# Ranking antibody variants against the YcgR PilZ domain

The starting design is an antibody Fv modelled against the PilZ domain of flagellar brake protein YcgR 1 from Dechloromonas aromatica. All structures and binding outcomes here are computed predictions, not measurements.

Starting design: VH: QVQLVQSGAEVKKPGASVKVSCKASGYTFTSYGIEWVRQAPRQGLEWMGEIDPSDGATRLNQKFKDRVTMTRDTSTSTVYMELSSLRSEDTAVYYCARDDMFIDAVYWGQGTLVTVSS VL: DIVMTQTPLSLSVTPGQPASISCRSSQSLVSKGGYTYLYWYLHKPGQPPQLLIYELSNRFSGVPDRFSGSGSGTDFTLKISRVEAEDVGVYYCMQDYEDPLTFGGGTKVEIK

Target: QRREFFRLESSSAHPILCRIAMEAPEGTLKTFEWNVADISGGGLSLNAPTSLINDCQRDALFKNSRLDIPGEGVLLVNLRVRKTSEFSAENGQHYLRVGCEFVELPGSRLAMIERYIA

Here is the predicted structure of the unmutated complex.
Amino acid sequence: QRREFFRLESSSAHPILCRIAMEAPEGTLKTFEWNVADISGGGLSLNAPTSLINDCQRDALFKNSRLDIPGEGVLLVNLRVRKTSEFSAENGQHYLRVGCEFVELPGSRLAMIERYIA
Amino acid sequence: QVQLVQSGAEVKKPGASVKVSCKASGYTFTSYGIEWVRQAPRQGLEWMGEIDPSDGATRLNQKFKDRVTMTRDTSTSTVYMELSSLRSEDTAVYYCARDDMFIDAVYWGQGTLVTVSS
Amino acid sequence: DIVMTQTPLSLSVTPGQPASISCRSSQSLVSKGGYTYLYWYLHKPGQPPQLLIYELSNRFSGVPDRFSGSGSGTDFTLKISRVEAEDVGVYYCMQDYEDPLTFGGGTKVEIK
């Protein structure tokens, strides 16, 4: 499968937000809302605190995440973590770059994402 | 089309530093990570690290973290890799390579030969 | 660091004949979700390395279908069904399972 998608970086002025629910080991839900670092038709990436390394391991599944795309509204997406890497910011802070693929994304939602990216 | 054009060959003495540039074109510079990989004579490929051009954050091979600095200049669409305290073992061709989503090192620059000799 | 070991170091092949290159990792490259984080690159003389295969068996765009990747958790194979003159160069496996990214030592393929 070709992975050459056009990729759009989320701007600070018009952020794309993603609300993610994670199930904690004790069965409770943890929810987070993060700026999407970048997005394409195949997935998106998020910057997460390093404290969430265990929640953001490869193959973690974030079901029913809410992707808030300016001008298109809120989309429900399922995300699977494909890669998590620790980056060091210029100010010395560490964060996780969490690369996620869309799972079973309906064509109508893909079209909405691709329209925004265009 | 994606192009990565690197700076020319350099000859350095042990103890000096070298700064190799990698100018990107044909795509949105800040949307994709740039990795650095080197190859010593008659040796295999060795990963040095990655820079995210959007925010300058880096992910470094611990072998090099005390001697390597990766930076970028978004106004010129250029990334830089600087390796300090050079040794003869650092003689190598240094490559930059652009990622694509979850796929590492897809498009490569032409390489920059750095020779360290006394 | 994950050690990647390639065999053979070199391979001389008659044009049109198959070639097989082995790569072994010091630990499993398979995630719990079943993805295998193994890549193959070809470094032709006078050119930068080029991506052939990503995630074990996926051919990158433009790569001929005579190239195929397969393997298990620690043992991987790149096959070229019919070697052509343009396939000459050094082949590298690489793992993207954990940092640092590491490459195999390379397998030189030549035409005899």
């Amino acid at each position: 499968q070709r992975r050459e998608f056009f990729r759009l970086e989320s701007s600070s002025a018009h952020p794309i937000l993603c609300r993610i629910a994670m199930e904690a080991p004790e069965g409770t839900l943890k929810t987070f809302e993060w700026n999407v670092a970048d997005i394409s038709g195949g997935g998106l990436s998020l910057n997460a605190p390093t404290s969430l390394i265990n929640d953001c391991q490869r193959d973690a599944l974030f079901k029913n995440s809410r992707l808030d795309i300016p001008g298109e509204g809120v989309l429900l997406v399922n995300l699977r973590v494909r890669k998590t890497s620790e980056f060091s910011a210029e100010n010395g802070q560490h964060y996780l770059r969490v690369g996620c693929e869309f799972v079973e994304l309906p064509g109508s939602r893909l079209a909405m994402i691709e329209r925004y990216i265009a | 089309q994606v192009q990565l054009v690197q700076s020319g060959a350099e000859v350095k003495k042990p103890g000096a530093s070298v700064k190799v540039s990698c100018k990107a074109s044909g795509y949105t510079f800040t949307s994709y990570g740039i990795e650095w990989v080197r190859q010593a004579p008659r040796q295999g490929l060795e990963w040095m690290g990655e820079i995210d051009p959007s925010d300058g954050a880096t992910r470094l091979n611990q072998k090099f973290k005390d001697r390597v600095t990766m930076t970028r200049d978004t106004s010129t669409s250029t990334v830089y890799m600087e390796l300090s305290s050079l040794r003869s073992e650092d003689t190598a061709v240094y490559y930059c390579a652009r990622d694509d989503m979850f796929i590492d090192a897809v498009y490569w620059g032409q390489g920059t030969l750095v020779t360290v000799s006394s | 660091d994950i050690v990647m070991t390639q065999t053979p170091l070199s391979l001389s092949v008659t044009p049109g004949q198959p070639a097989s290159i082995s790569c072994r990792s010091s630990q499993s490259l398979v995630s719990k979700g079943g993805y295998t984080y193994l890549y193959w690159y070809l470094h032709k003389p006078g050119q930068p390395p080029q991506l052939l295969i990503y995630e074990l068996s996926n051919r990158f765009s433009g790569v001929p279908d005579r190239f195929s990747g397969s393997g298990s958790g620690t043992d991987f194979t790149l096959k070229i069904s019919r070697v052509e003159a343009e396939d000459v160069g050094v082949y590298y496996c690489m793992q993207d399972y954990e940092d640092p990214l590491t490459f195999g030592g390379g397998t030189k393929v030549e035409i005899k």

Numbering runs sequentially along each chain. Antibody residues are marked HC (heavy chain) or LC (light chain), and unmarked residues are the target's. CDR-H2 lies against strands bearing Phe87, Tyr95 and Arg97, while CDR-H1 meets the loop around Arg7. CDR-H3 and the LC loops share a charged surface formed by Arg58, Asp59, Arg82, Lys83 and Glu101.

## CDR-L1 and CDR-H2

The first step is LC Tyr37Glu. The tyrosine rests against Arg58 and hydrogen-bonds to it and to the Arg82 backbone. The mutation is predicted to weaken binding and is dropped. Glutamate forms a salt bridge with Arg58, which apparently cannot replace the aromatic side chain.

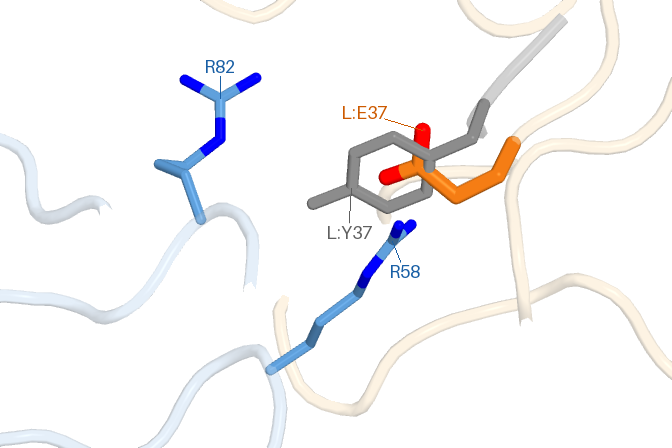
LC Tyr37Glu beside Arg58 and Arg82, with the old side chain gray, the new one orange and target residues blue. The close-ups each come from a single predicted structure, whose polar contacts are dashed; the description keeps to bonds found in a majority of the models.

HC Ala57Gly removes a methyl group that touches Phe87 and Tyr95. The result is a slight predicted gain, and this variant becomes the working design. Glycine only grazes the surface, so the benefit may come from extra room or backbone freedom.

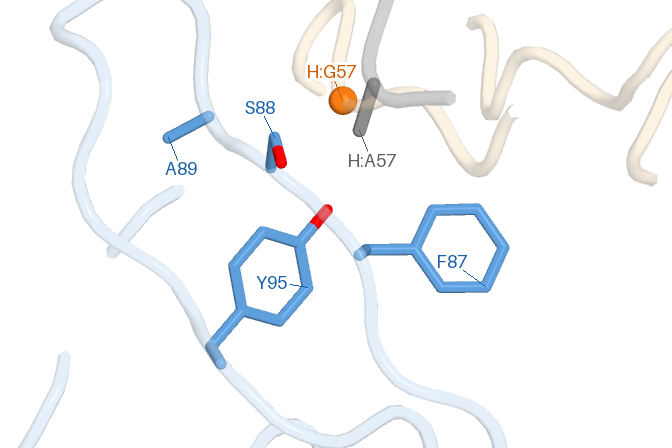
HC Ala57Gly beside Phe87, Ser88, Ala89 and Tyr95.

The next step combines HC Asp52Leu, LC Gly33Gln and LC Tyr35Arg. The aspartate pairs with Arg97, the glycine backbone hydrogen-bonds to Asp59, and the tyrosine lies against Arg80 and Arg82 while hydrogen-bonding to Glu101. The modelled interaction gets stronger, and all three are kept. Leucine covers Phe87 and Arg97, and glutamine retains the backbone bond while leaning on Asp59 and Arg80. Arginine forms a salt bridge with Glu101, despite sitting against positive Arg82. This step alone cannot assign the credit.

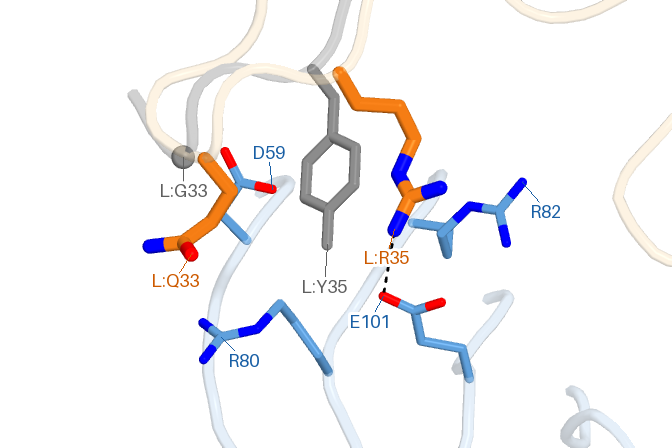
LC Tyr35Arg and LC Gly33Gln with Asp59, Arg80, Arg82 and Glu101.

LC Arg35Trp exchanges that salt bridge for a large ring. Predicted binding is about the same, so arginine stays. Tryptophan lies against Arg82 and Glu101, perhaps making up in surface contact what it loses in charge pairing.

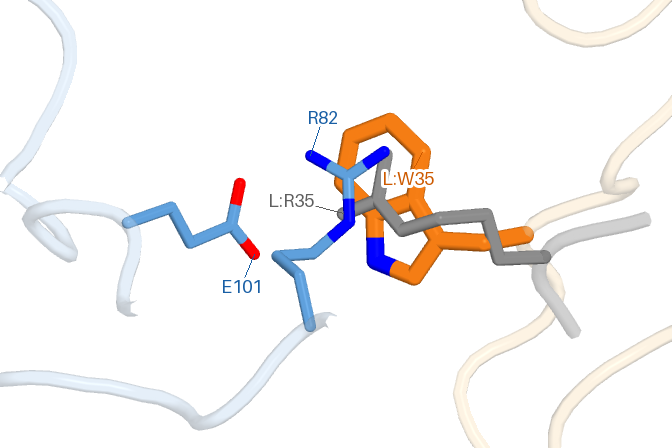
LC Arg35Trp with Arg82 and Glu101.

LC Arg35Tyr returns the starting residue to the same spot by Arg82 and Glu101. There is no clear predicted change, and the working design stands. Tyrosine touches Arg82 and hydrogen-bonds to Glu101, which seems to serve equally well. Arginine therefore probably contributes little to the combined gain.

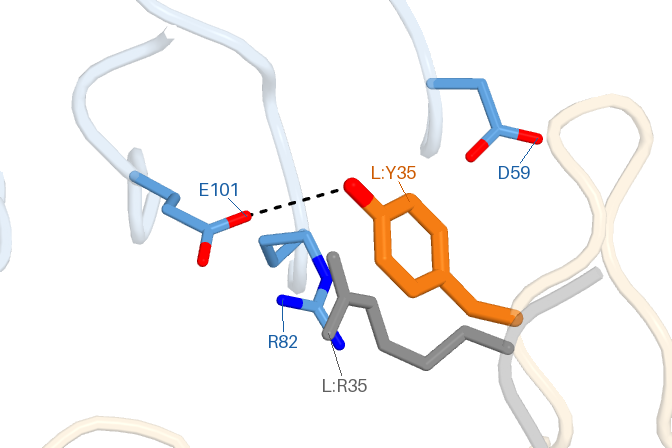
LC Arg35Tyr near Asp59, Arg82 and Glu101.

LC Gln33Trp replaces the glutamine that contacts Asp59 and Arg80. This variant is predicted to bind worse and is set aside. Tryptophan meets Arg58, Asp59 and Ala60, but the antibody shifts, losing backbone bonds to Asp59 and the salt bridge to Glu101. The ring may be too bulky for the loop to stay seated.

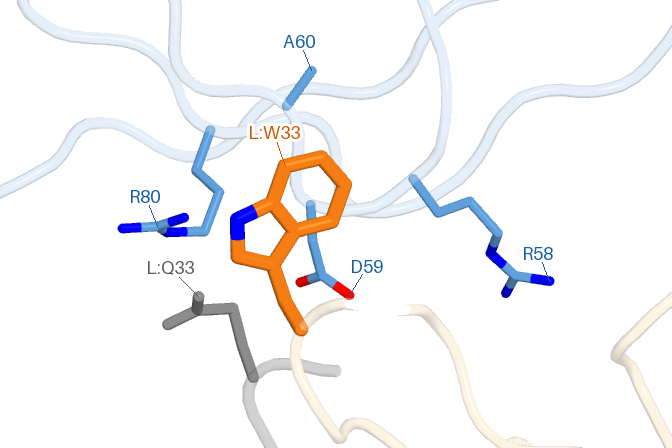
LC Gln33Trp with Arg58, Asp59, Ala60 and Arg80.

## The HC loops and their neighbors

HC Thr58Ile alters a residue whose backbone hydrogen-bonds to that of Ser88. The modelled interaction is essentially unchanged, and threonine remains. Isoleucine makes the same bond, as expected of a contact that does not use the side chain.

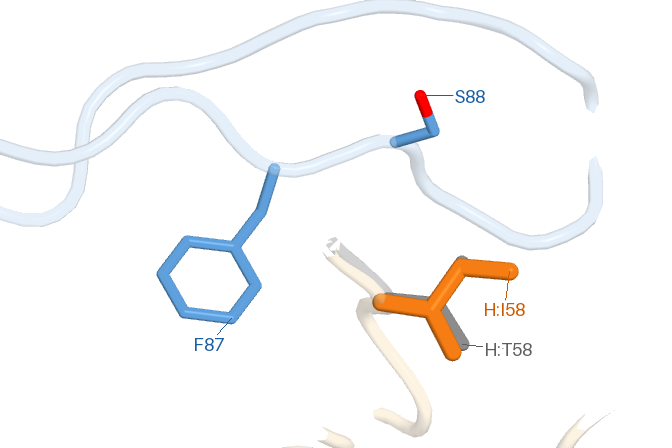
HC Thr58Ile beside Phe87 and Ser88.

HC Met101Phe, LC Tyr37Glu and LC Asp96Tyr come together. In the working design, methionine touches Ser40 and Gly43, tyrosine contacts Arg58 and the Arg82 backbone, and aspartate pairs with Lys83. The set brings a slight predicted loss and is not kept. The antibody repositions, with phenylalanine against Arg2, Phe5 and Arg7 and both new LC residues engaging Arg58. These contacts may partly offset lost bonds to Lys83 and Asp59, but the individual effects cannot be separated.

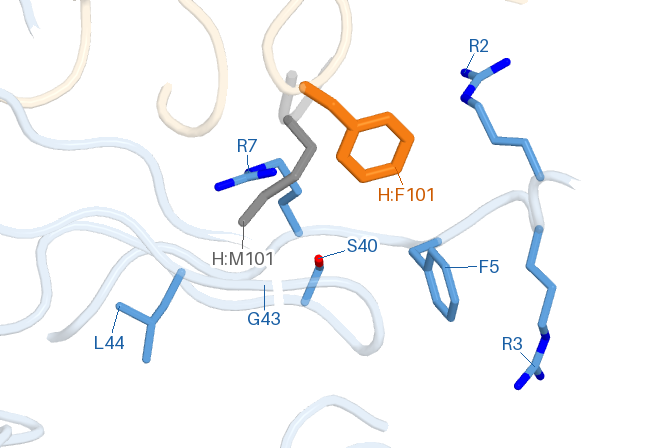
HC Met101Phe amid target residues including Arg2, Phe5, Arg7, Ser40 and Gly43.

HC Ser54Arg lengthens a side chain that scarcely reaches Glu9 and Arg97. Predicted binding holds level, so serine stays. Arginine adds a salt bridge to Glu9 and hydrogen bonds to the Ser10 and Ala37 backbones. The cost of ordering a flexible side chain and stripping away its water may cancel their value.

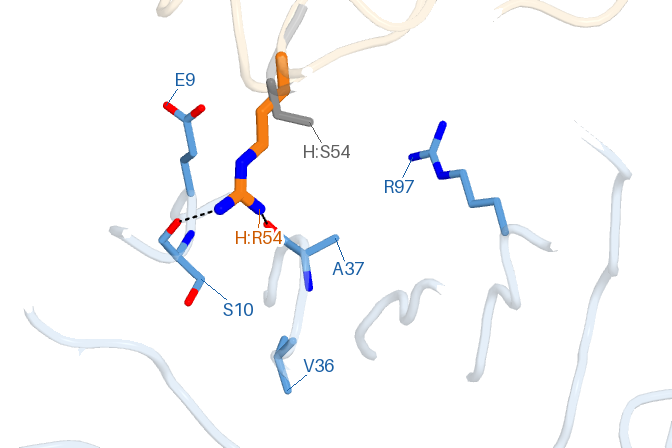
HC Ser54Arg with Glu9, Ser10, Val36, Ala37 and Arg97.

HC Glu50Leu, HC Arg59Ile and HC Asp104Gln remove three charges at once. The glutamate and arginine both touch Phe87, with the arginine also near Lys83, the aspartate's salt-bridge partner. The predicted loss is large, and none is carried forward. Leucine and isoleucine still touch Phe87, while glutamine hardly reaches Lys83. The broken salt bridge is one suspect, but so is the loss of charged side chains beside Phe87.

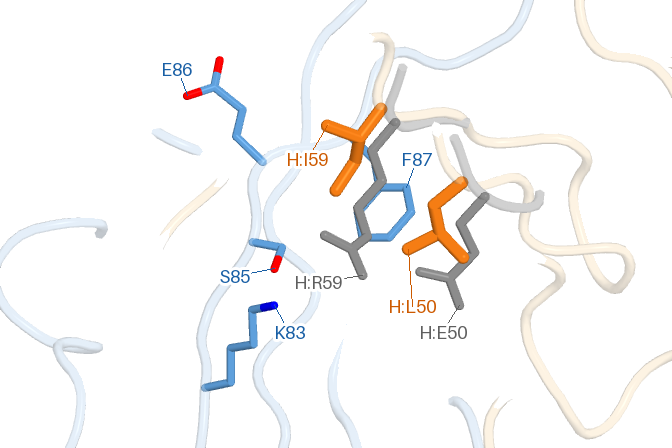
HC Arg59Ile and HC Glu50Leu with Lys83, Ser85, Glu86 and Phe87.

## Around Arg58, Phe87 and Lys83

LC Tyr37Phe removes the hydroxyl from the tyrosine that rests on Arg58 and bonds to the Arg82 backbone. The variant is predicted to bind about as well, and tyrosine is retained. The antibody moves and the hydrogen bond disappears, but phenylalanine stays against Arg58. Alongside the glutamate result, this suggests that the ring matters more than the hydroxyl.

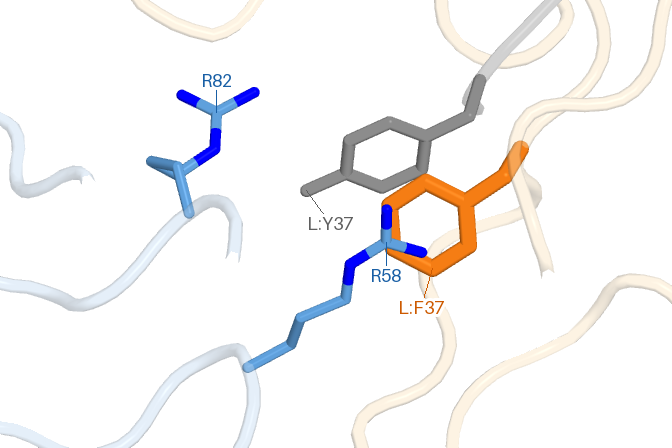
LC Tyr37Phe beside Arg58 and Arg82.

HC Leu52Asp restores the starting residue where leucine covers Phe87 and Arg97. The modelled interaction gets weaker, so leucine stays. Aspartate regains its salt bridge to Arg97 but lacks the Phe87 contact. Nonpolar packing seems to suit this site better, and leucine probably supplies much of the earlier combined gain.

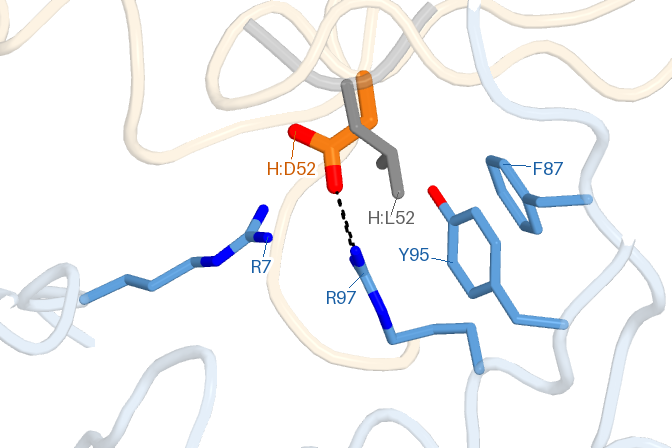
HC Leu52Asp with Arg7, Phe87, Tyr95 and Arg97.

HC Gly57Ala puts the methyl back where glycine skims Phe87, Ser88, Ala89 and Tyr95. This is predicted to weaken binding, and glycine is kept. Alanine again presses on both rings, while the antibody shifts and loses some LC contacts with Arg58 and Lys83. Even a methyl may be enough to disturb the wider fit.

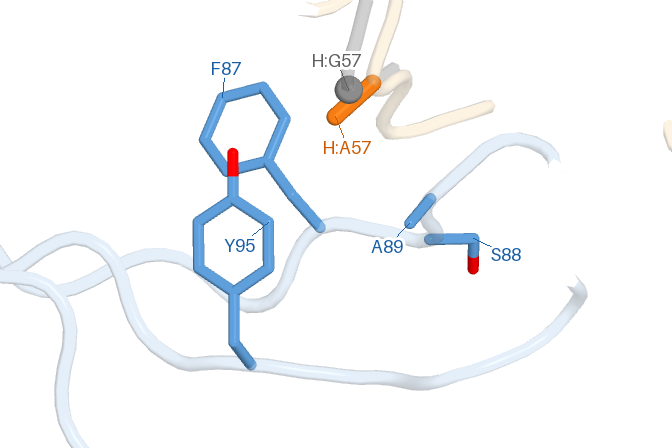
HC Gly57Ala beside Phe87, Ser88, Ala89 and Tyr95.

LC Ser31Glu changes a serine that touches Arg58 and hydrogen-bonds to Asp59. The predicted effect is neutral, and the mutation is not adopted. Glutamate touches both but brings its negative charge close to Asp59. New salt bridges elsewhere, including one from LC Arg35 to Asp59, may compensate.

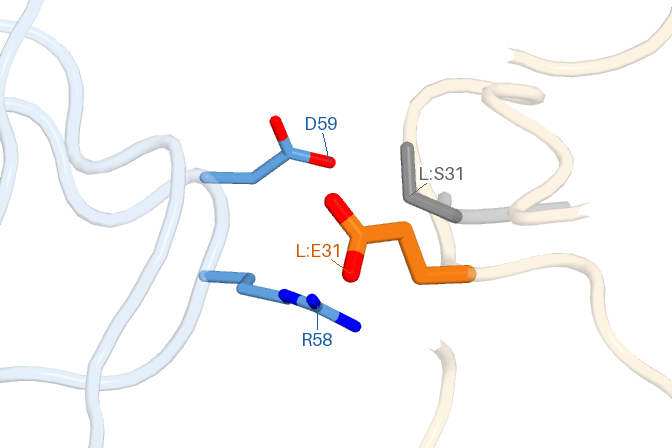
LC Ser31Glu with Arg58 and Asp59.

HC Asp104Pro replaces the CDR-H3 aspartate that pairs with Lys83. It is predicted to strengthen binding slightly and joins the working design. Proline makes no lasting contact with the target, so direct contacts do not explain the gain, though it might steady the loop. Losing this salt bridge is thus unlikely, by itself, to explain the large predicted loss when three charges are removed.

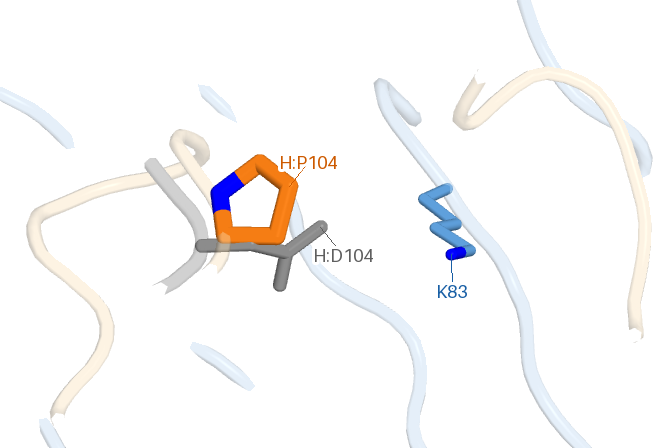
HC Asp104Pro near Lys83.

## The whole interface

The best design carries HC Asp52Leu, HC Ala57Gly, HC Asp104Pro, LC Gly33Gln and LC Tyr35Arg. It is predicted to bind far better than the start, with a confidently modelled interface.

Final design: VH: QVQLVQSGAEVKKPGASVKVSCKASGYTFTSYGIEWVRQAPRQGLEWMGEILPSDGGTRLNQKFKDRVTMTRDTSTSTVYMELSSLRSEDTAVYYCARDDMFIPAVYWGQGTLVTVSS VL: DIVMTQTPLSLSVTPGQPASISCRSSQSLVSKQGRTYLYWYLHKPGQPPQLLIYELSNRFSGVPDRFSGSGSGTDFTLKISRVEAEDVGVYYCMQDYEDPLTFGGGTKVEIK

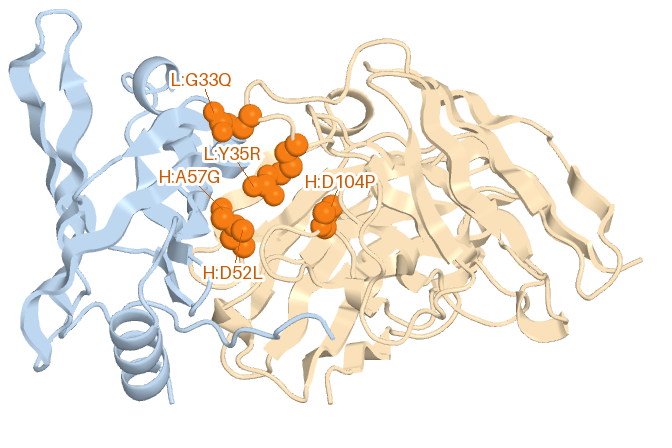
The final complex, with the target pale blue, the antibody pale orange and side chains that differ from the start as orange spheres.

Around Phe87 and Arg97, the predictions favor nonpolar leucine at HC 52 and glycine at HC 57, next to a backbone bond from HC 58 to Ser88. In CDR-H3 they slightly prefer proline at HC 104, while HC Phe102, never varied, lies against Arg82 and Glu101.

On the charged surface, they favor an aromatic ring at LC 37 against Arg58 and a CDR-L1 backbone that can bond to Asp59, which glutamine at LC 33 allows. LC 35 accepts arginine, tyrosine or tryptophan.

The predictions argue against tryptophan at LC 33 and against making HC 50 and HC 59 nonpolar together with glutamine at HC 104. They also disfavor trading packing for a salt bridge at LC 37 or HC 52, where the target's arginines appear better served by a ring or an aliphatic side chain than by an opposite charge.